The target is the ribosomal silencing factor RsfS from an Omnitrophica bacterium.

Target sequence: MKIKDKVYLIAQAALDKKAKDIVILDMKRPTQICDFFIIASGSSVRQVKAISDNIEDKTRQEGIRPLHIEGYNEGSWVLLDYHDIVVHVFVDEKRDFYDLERLWADARKAVFNDREIKAASRVS

Starting minibinder: MKKKLLKKIASLFKEIIDAPPEDAEEYKEKIDELFDKADSDERPFLYYLFEKGGIDRSVDRTVEEIKEIFKKILEYLERMLR

Co-folded model of the target and the binder:
């Protein structure tokens, strides 16, 4: 599976569980630690776990397993390491505190949601 | 995140930035101690810093590129301490 297909699969799995503010950072220029970060929010620890479970389930159906998962038991920040993609699922308080987007402000950033995808076409 | 742990992380990063590359094994024990002492809600931050943003992940980078990344991380840590 190509990396852009993996990014879409993971982002869609998060959206299917109603993750908020799904952001994709292109990390190749600033650090090259991985190719992409995917950052998303849940409204509660329960929702963060549900988002994380669905990401893992959908990627497993495609034969893809994470190298490592951190923070699942506590559930305020779940990190799923897919090697070339690192997924961060936060409750809002933790996302604001760690502010990874500010740390990597020089990374190219895309927002993922159904409305913005449908509205991306411009005629003028 | 406990301020005491955050101060230890920042201090360790300051040491690593100026250390010769051959000293990496010496810092591994200190990093392992941080992971051992961390609460479960602190572990994603340590993993992020030391496994995905840290020293052991520098493939095909010059010393100058590595230093620049670490300086960015150190500034971030110092802002969190304020």
């Amino acid at each position: 599976m190509k990396i852009k297909d993996k990014v879409y699969l993971i982002a869609q799995a998060a959206l299917d569980k109603k993750a908020k503010d799904i952001v994709i950072l292109d990390m190749k220029r600033p650090t090259q630690i991985c190719d992409f970060f995917i950052i998303a929010s849940g409204s509660s620890v329960r929702q963060v776990k549900a988002i994380s479970d669905n990401i893992e389930d959908k990627t497993r159906q495609e034969g893809i397993r994470p190298l490592h998962i951190e923070g699942y038991n506590e559930g305020s920040w779940v990190l799923l390491d897919y090697h070339d993609i690192v997924v961060h699922v936060f409750v809002d308080e933790k996302r604001d505190f760690y502010d990874l987007e500010r740390l990597w402000a020089d990374a190219r950033k895309a927002v993922f949601n159904d409305r913005e995808i449908k509205a991306a076409s411009r005629v003028s | 995140m406990k301020k005491k742990l955050l101060k230890k992380i920042a201090s360790l990063f300051k040491e690593i930035i100026d250390a010769p590359p051959e000293d990496a094994e010496e810092y591994k024990e200190k990093i392992d101690e941080l992971f051992d002492k961390a609460d479960s809600d602190e572990r994603p931050f340590l993993y992020y810093l030391f496994e995905k943003g840290g020293i052991d992940r520098s493939v095909d980078r010059t010393v100058e590129e590595i230093k620049e990344i670490f300086k960015k991380i150190l500034e971030y840590l110092e802002r969190m301490l304020r």

All structures and effects here are computed, and none is measured by experiment.

Round 1. For R79Q, predicted binding to the target is steady. The binder's Arg79, on helix 4, sits near the target's like-charged Arg102. Glutamine replaces that pairing with a hydrogen bond, to no evident benefit, so the starting design remains the reference.

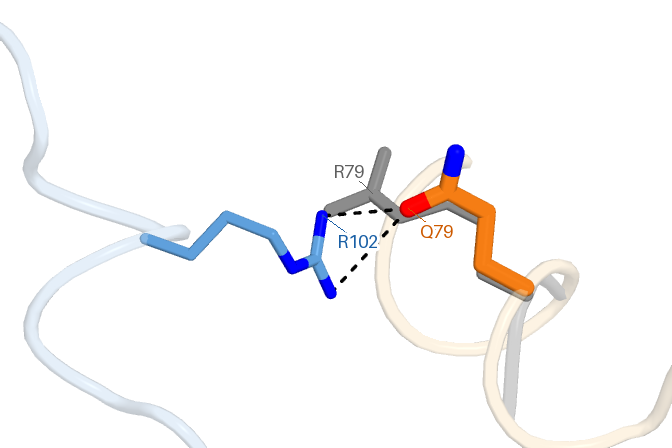
R79Q beside target Arg102, with the old side chain gray, the new one orange and the target blue. The close-ups each come from a single predicted structure, whose polar contacts are dashed; the text goes by what most predictions agree on, which may be fewer bonds.

Round 2. The R79L mutation does not appreciably alter the binder's predicted affinity. Leucine also removes the charge near target Arg102, but makes no lasting contact. Both rounds suggest that this repulsion costs little, and the binder keeps Arg79.

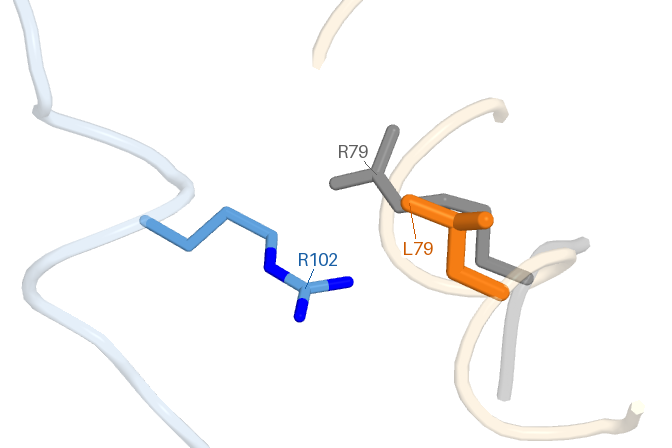
R79L beside target Arg102.

Round 3. Next to the reference, Y47T+I69M is predicted to bind about equally well. On helix 3, threonine still touches target Glu70 and Leu79 but loses the tyrosine's reach to His68 and its hydrogen bond to Asp81. On helix 4, the binder's Met69 loses contact with target Thr31. New contacts from binder Asp56 to target Thr31 and Gln32 may compensate. Neither mutation is kept.

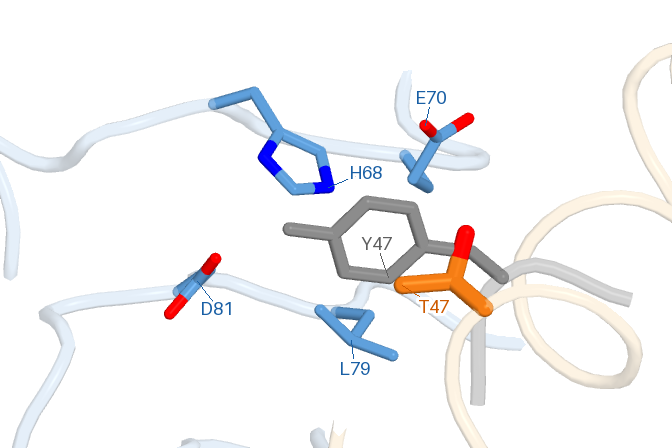
Y47T with target His68, Glu70, Leu79 and Asp81.

Round 4. Against the reference, P44V wins on predicted affinity. This helix 3 position keeps target Glu70 and Trp77 and trades Gly71 for Leu79, plausibly a better partner for a branched hydrophobic side chain. Nearby, binder Asp41 gains packing against target Trp77 and Lys94 and a hydrogen bond to Tyr98. P44V enters the reference.

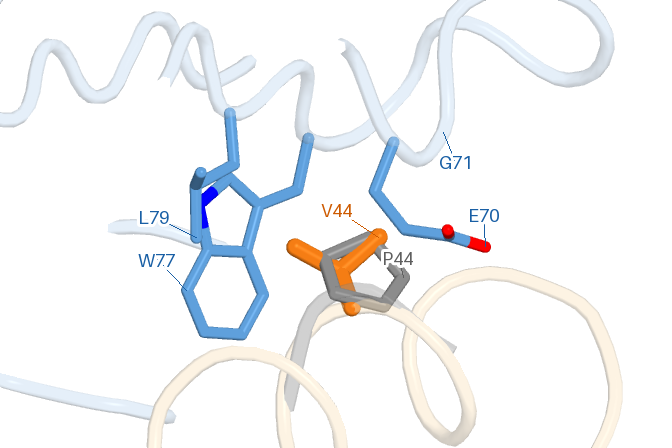
P44V with target Glu70, Gly71, Trp77 and Leu79.

Round 5. For F45Y+Y47R, predicted binding is far lower. In the reference, binder Phe45 lies against target Trp77 and Tyr98, while binder Tyr47 touches target His68 and Leu79 and hydrogen-bonds to Asp81. The variant cannot be placed reliably on the target, so its contacts offer no explanation, and it is dropped.

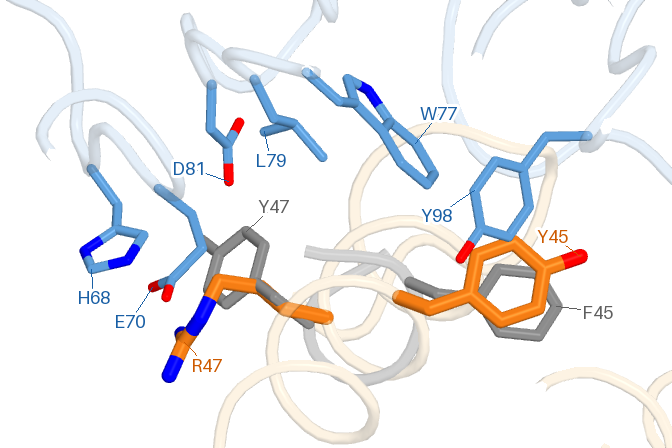
F45Y+Y47R laid onto the earlier design's pose, with target His68, Glu70, Trp77, Leu79, Asp81 and Tyr98.

Round 6. Within the binder, K52V+M80L increases predicted affinity. Val52, on helix 3, stays against target Val86 but gives up the lysine's salt bridge to target Asp81, which binder Arg57 takes over. Leu80, on helix 4, keeps target Phe97 and loses Tyr98. Making a contact more hydrophobic while Asp81 stays paired may help, though neither mutation is tested alone. Both are carried forward.

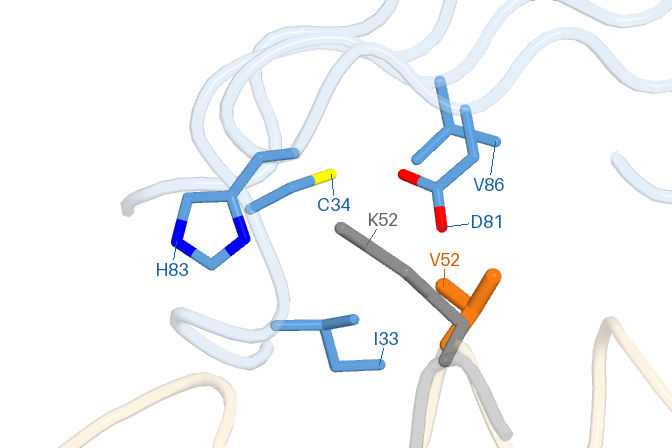
K52V with target Ile33, Asp81, His83 and Val86.

Round 7. Next to the reference, F45P+L80M is predicted to bind far worse. The binder's Pro45 still touches target Trp77 and Tyr98, and its Met80 regains Tyr98, but its Asp41 loses packing against target Trp77 and Lys94. Proline lacks the aromatic ring and may distort helix 3. The pair is discarded.

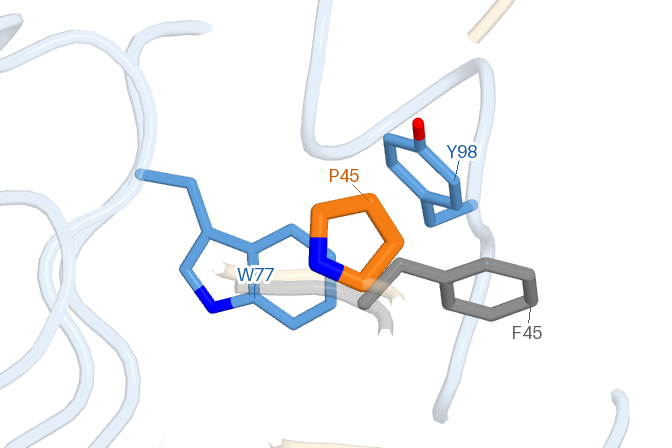
F45P with target Trp77 and Tyr98.

Round 8. Against the reference, K72L+L80D loses heavily on predicted affinity. The binder's Lys72, on helix 4, lies along target Leu103 and Trp104 and forms a salt bridge with Asp106; leucine loses the bridge and only grazes that surface. Binder Asp80 pairs with target Arg102 but leaves Phe97. Either loss could matter, and the reference stands.

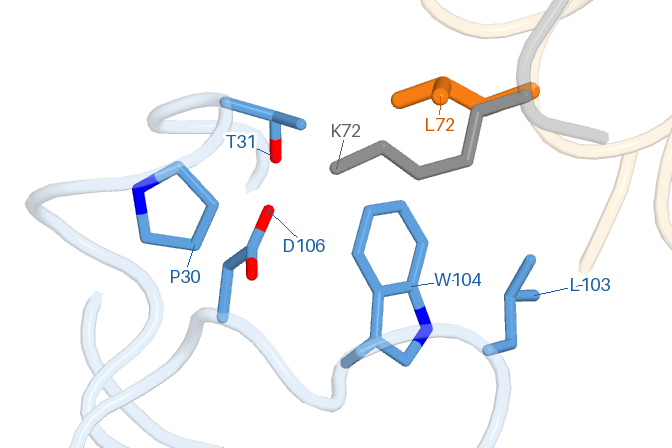
K72L with target Thr31, Leu103, Trp104 and Asp106.

Round 9. For F45H+L80P, modelled binding is much lower. Histidine keeps the contacts with target Trp77 and Tyr98 but is more polar than phenylalanine, perhaps a poor match for these rings. Proline loses target Phe97 and may disrupt the end of helix 4. Neither is kept.

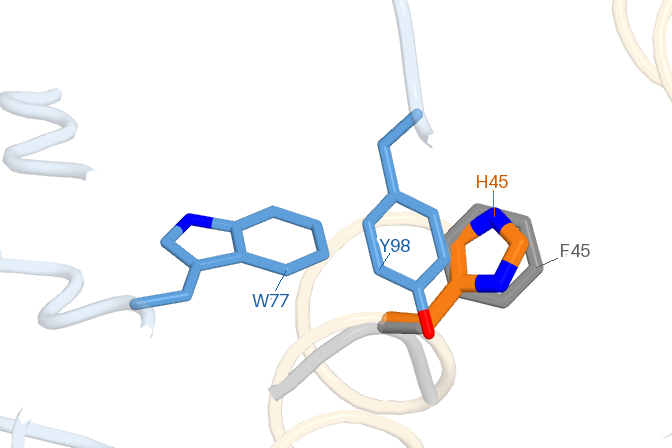
F45H with target Trp77 and Tyr98.

Round 10. The L49V mutation decreases the binder's predicted affinity. Neither side chain at this helix 3 position holds a target contact, so direct contacts do not explain the drop. Valine is shorter and less suited to helices, and may support the fold less well. Leucine stays.

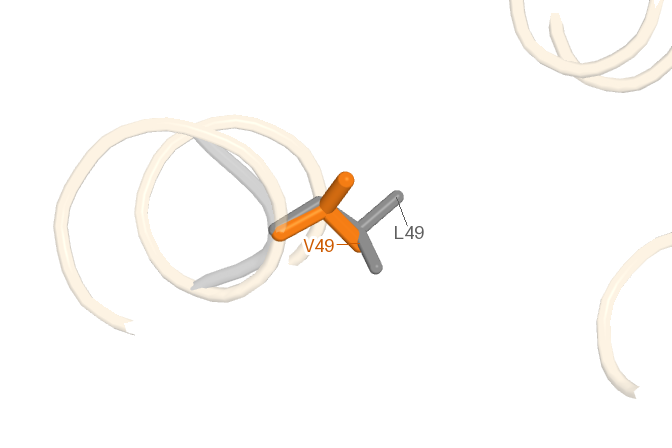
L49V, with no target residue close enough to draw.

Round 11. Next to the reference, I73T+L80W is expected to bind much worse. The binder's Trp80 adds target Tyr98 to the Phe97 contact, while position 73, also on helix 4, has no lasting target contact before or after. Binder Tyr48 loses target His88. A polar threonine may weaken the binder's own packing, or tryptophan may be too bulky. Both are dropped.

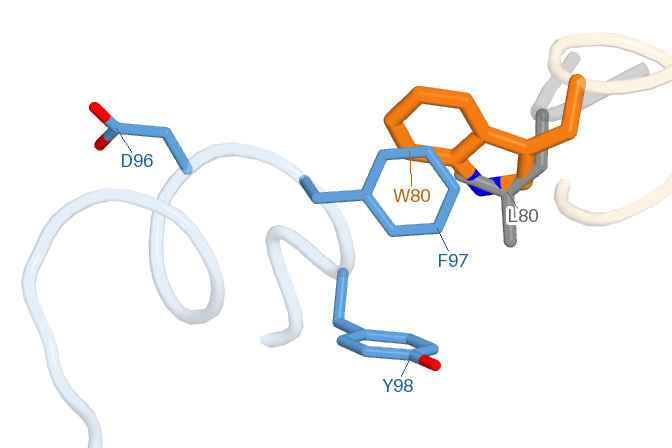
L80W with target Asp96, Phe97 and Tyr98.

Round 12. Against the reference, G53L+K72R wins on computed affinity. On helix 3, glycine hardly reaches target Ile33, whereas leucine rests against both Ile33 and Trp104. Arginine preserves the lysine's packing and its salt bridge to target Asp106, and adds a hydrogen bond to the backbone of target Leu103. Binder Val52 also gains target Phe37 and Leu79. Fuller hydrophobic packing and the extra bond may both contribute, and the pair joins the reference.

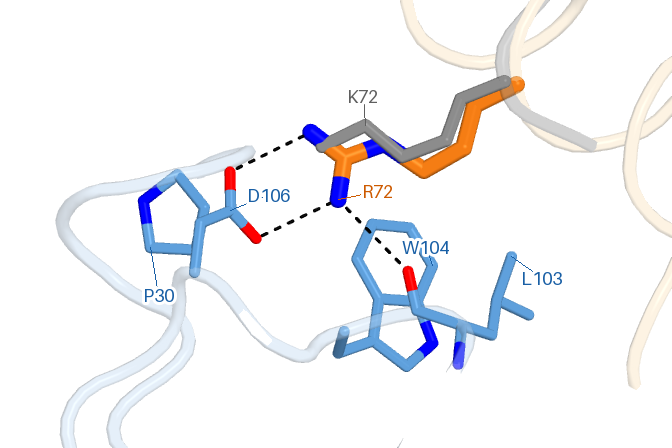
K72R with target Pro30, Leu103, Trp104 and Asp106.

Round 13. For R61L+F70Y, predicted binding is essentially steady. The binder's loop position 61 only brushes target Thr31 and Gln32 with either side chain, and its position 70, on helix 4, makes no stable target contact. Both seem peripheral to this interface, and the reference is unchanged.

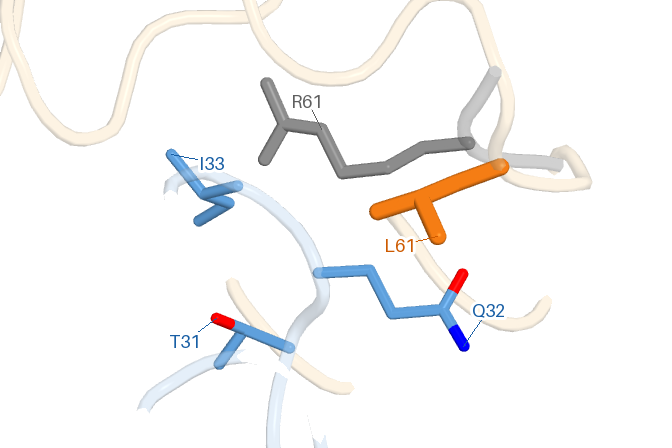
R61L with target Thr31, Gln32 and Ile33.

Round 14. Within the binder, V44I+L80Y sharply decreases predicted affinity. Isoleucine keeps target Glu70 and Trp77 but touches Gly71 instead of Leu79. Tyrosine adds hydrogen bonds to the backbone of target Phe97 and Tyr98, yet binder Met1 loses Phe97 and binder Asp41 loses target Trp77. The larger side chains may unsettle their neighbours, and neither is kept.

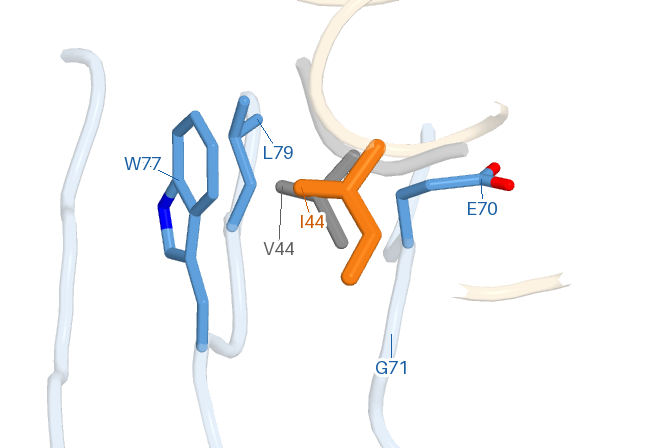
V44I with target Glu70, Gly71, Trp77 and Leu79.

Round 15. Next to the reference, S40P+R72P is predicted to bind worse. The binder's Pro40, in a loop, touches target Glu74 as serine does. Its Pro72 only grazes target Leu103, losing the backbone hydrogen bond, the Trp104 packing and the Asp106 salt bridge, and may also kink helix 4. The reference stands.

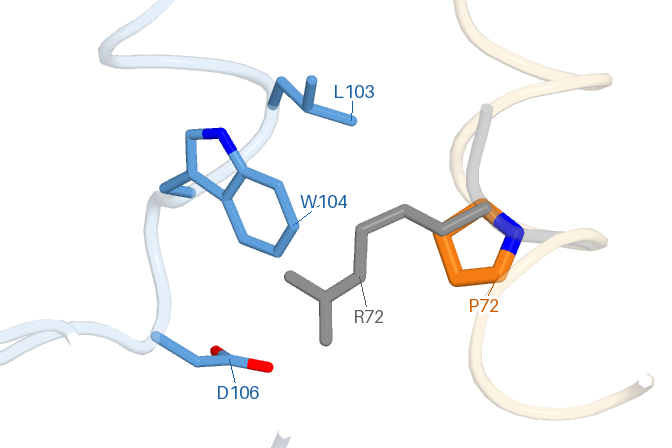
R72P with target Leu103, Trp104 and Asp106.

Round 16. Against the reference, S40P alone roughly ties on predicted affinity. The contact with target Glu74 persists, although binder Asp41 loses some packing and its hydrogen bond to target Tyr98. This points to R72P as the likely cause of the previous drop. Serine stays.

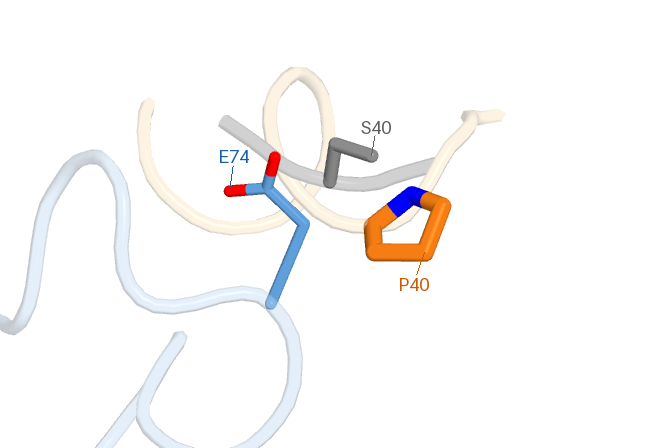
S40P beside target Glu74.

Round 17. For V44P, modelled binding is about steady. The restored proline touches target Glu70 and Trp77 but not Leu79. Valine's advantage in round 4 thus seems to depend on context, perhaps because binder Tyr48 and Val52 now also cover target Leu79. The reference keeps valine.

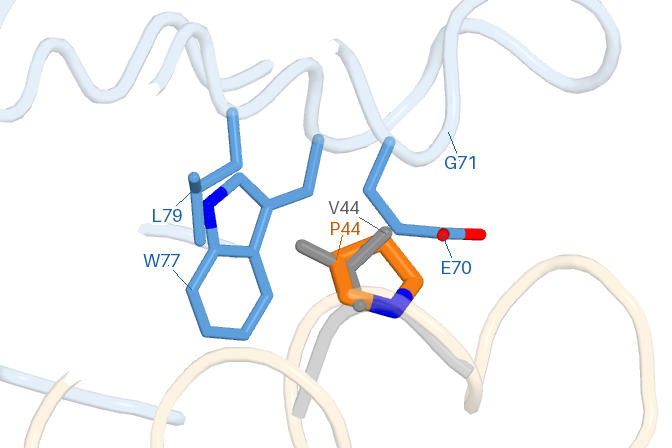
V44P with target Glu70, Gly71, Trp77 and Leu79.

Round 18. The I66Q+Y76W pair, both on helix 4, leaves the binder's predicted affinity about the same. Tryptophan keeps the tyrosine's contacts with target Tyr98 and Leu103, including the backbone hydrogen bond, and adds Leu100. Binder Met1 loses target Phe97 and Tyr98, possibly offsetting that gain. Position 66 holds no target contact either way, and neither mutation is adopted.

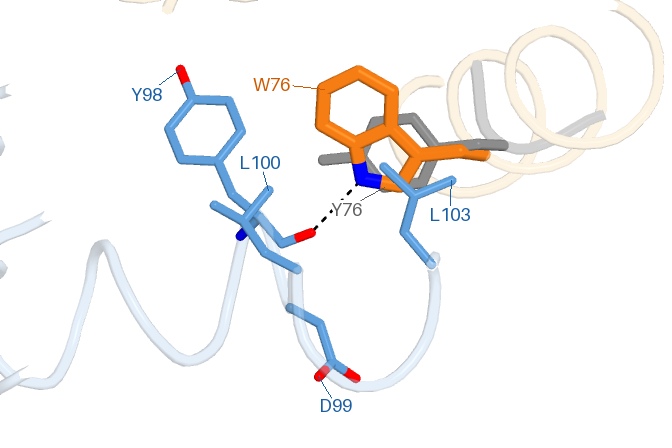
Y76W with target Tyr98, Asp99, Leu100 and Leu103.

The best design overall carries P44V+K52V+G53L+K72R+M80L and is predicted to bind far better than the start, with a confidently modelled interface.

Final sequence: MKKKLLKKIASLFKEIIDAPPEDAEEYKEKIDELFDKADSDERVFLYYLFEVLGIDRSVDRTVEEIKEIFKRILEYLERLLR

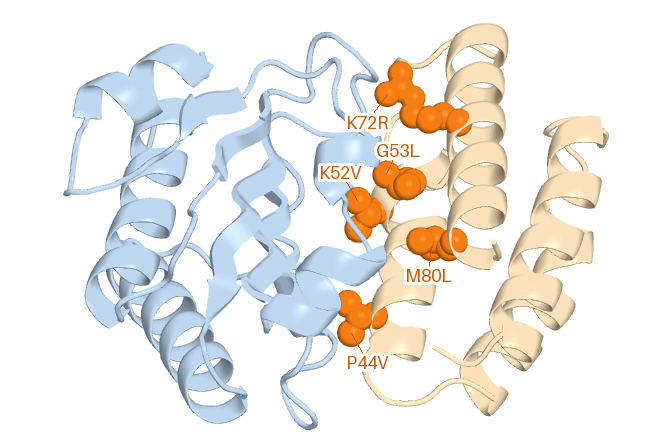
The final complex, with the target pale blue, the binder pale orange and side chains that differ from the start as orange spheres.

The predictions favor a binder whose helices 3 and 4 cover the target's hydrophobic surface. Aromatic binder residues form the centre: Phe45 against target Trp77 and Tyr98, Tyr48 among target Phe37, Trp77, Leu100 and Leu103, and Tyr76 against target Tyr98 and Leu103, where tryptophan also appears tolerated. Aliphatic binder residues fill in around them, with Val52 at target Phe37, Leu79 and Val86, Leu53 at target Ile33 and Trp104, and Leu80 at target Phe97. Binder position 44 suits a compact valine, though proline does about as well in the final setting. Basic side chains answer the target's acids, with binder Arg57 pairing with Asp81 and binder Arg72 with Asp106.

The predictions disfavor shortening binder Leu49 to valine and, judging from paired mutations, replacing Phe45 or removing the long basic side chain at position 72. Every replacement of binder Leu80 comes with a large predicted loss, but always alongside another mutation, so its share is uncertain. Proline is a risk at helical positions 45, 72 and 80, while the changes tried at binder positions 40, 61 and 79 bring no predicted gain.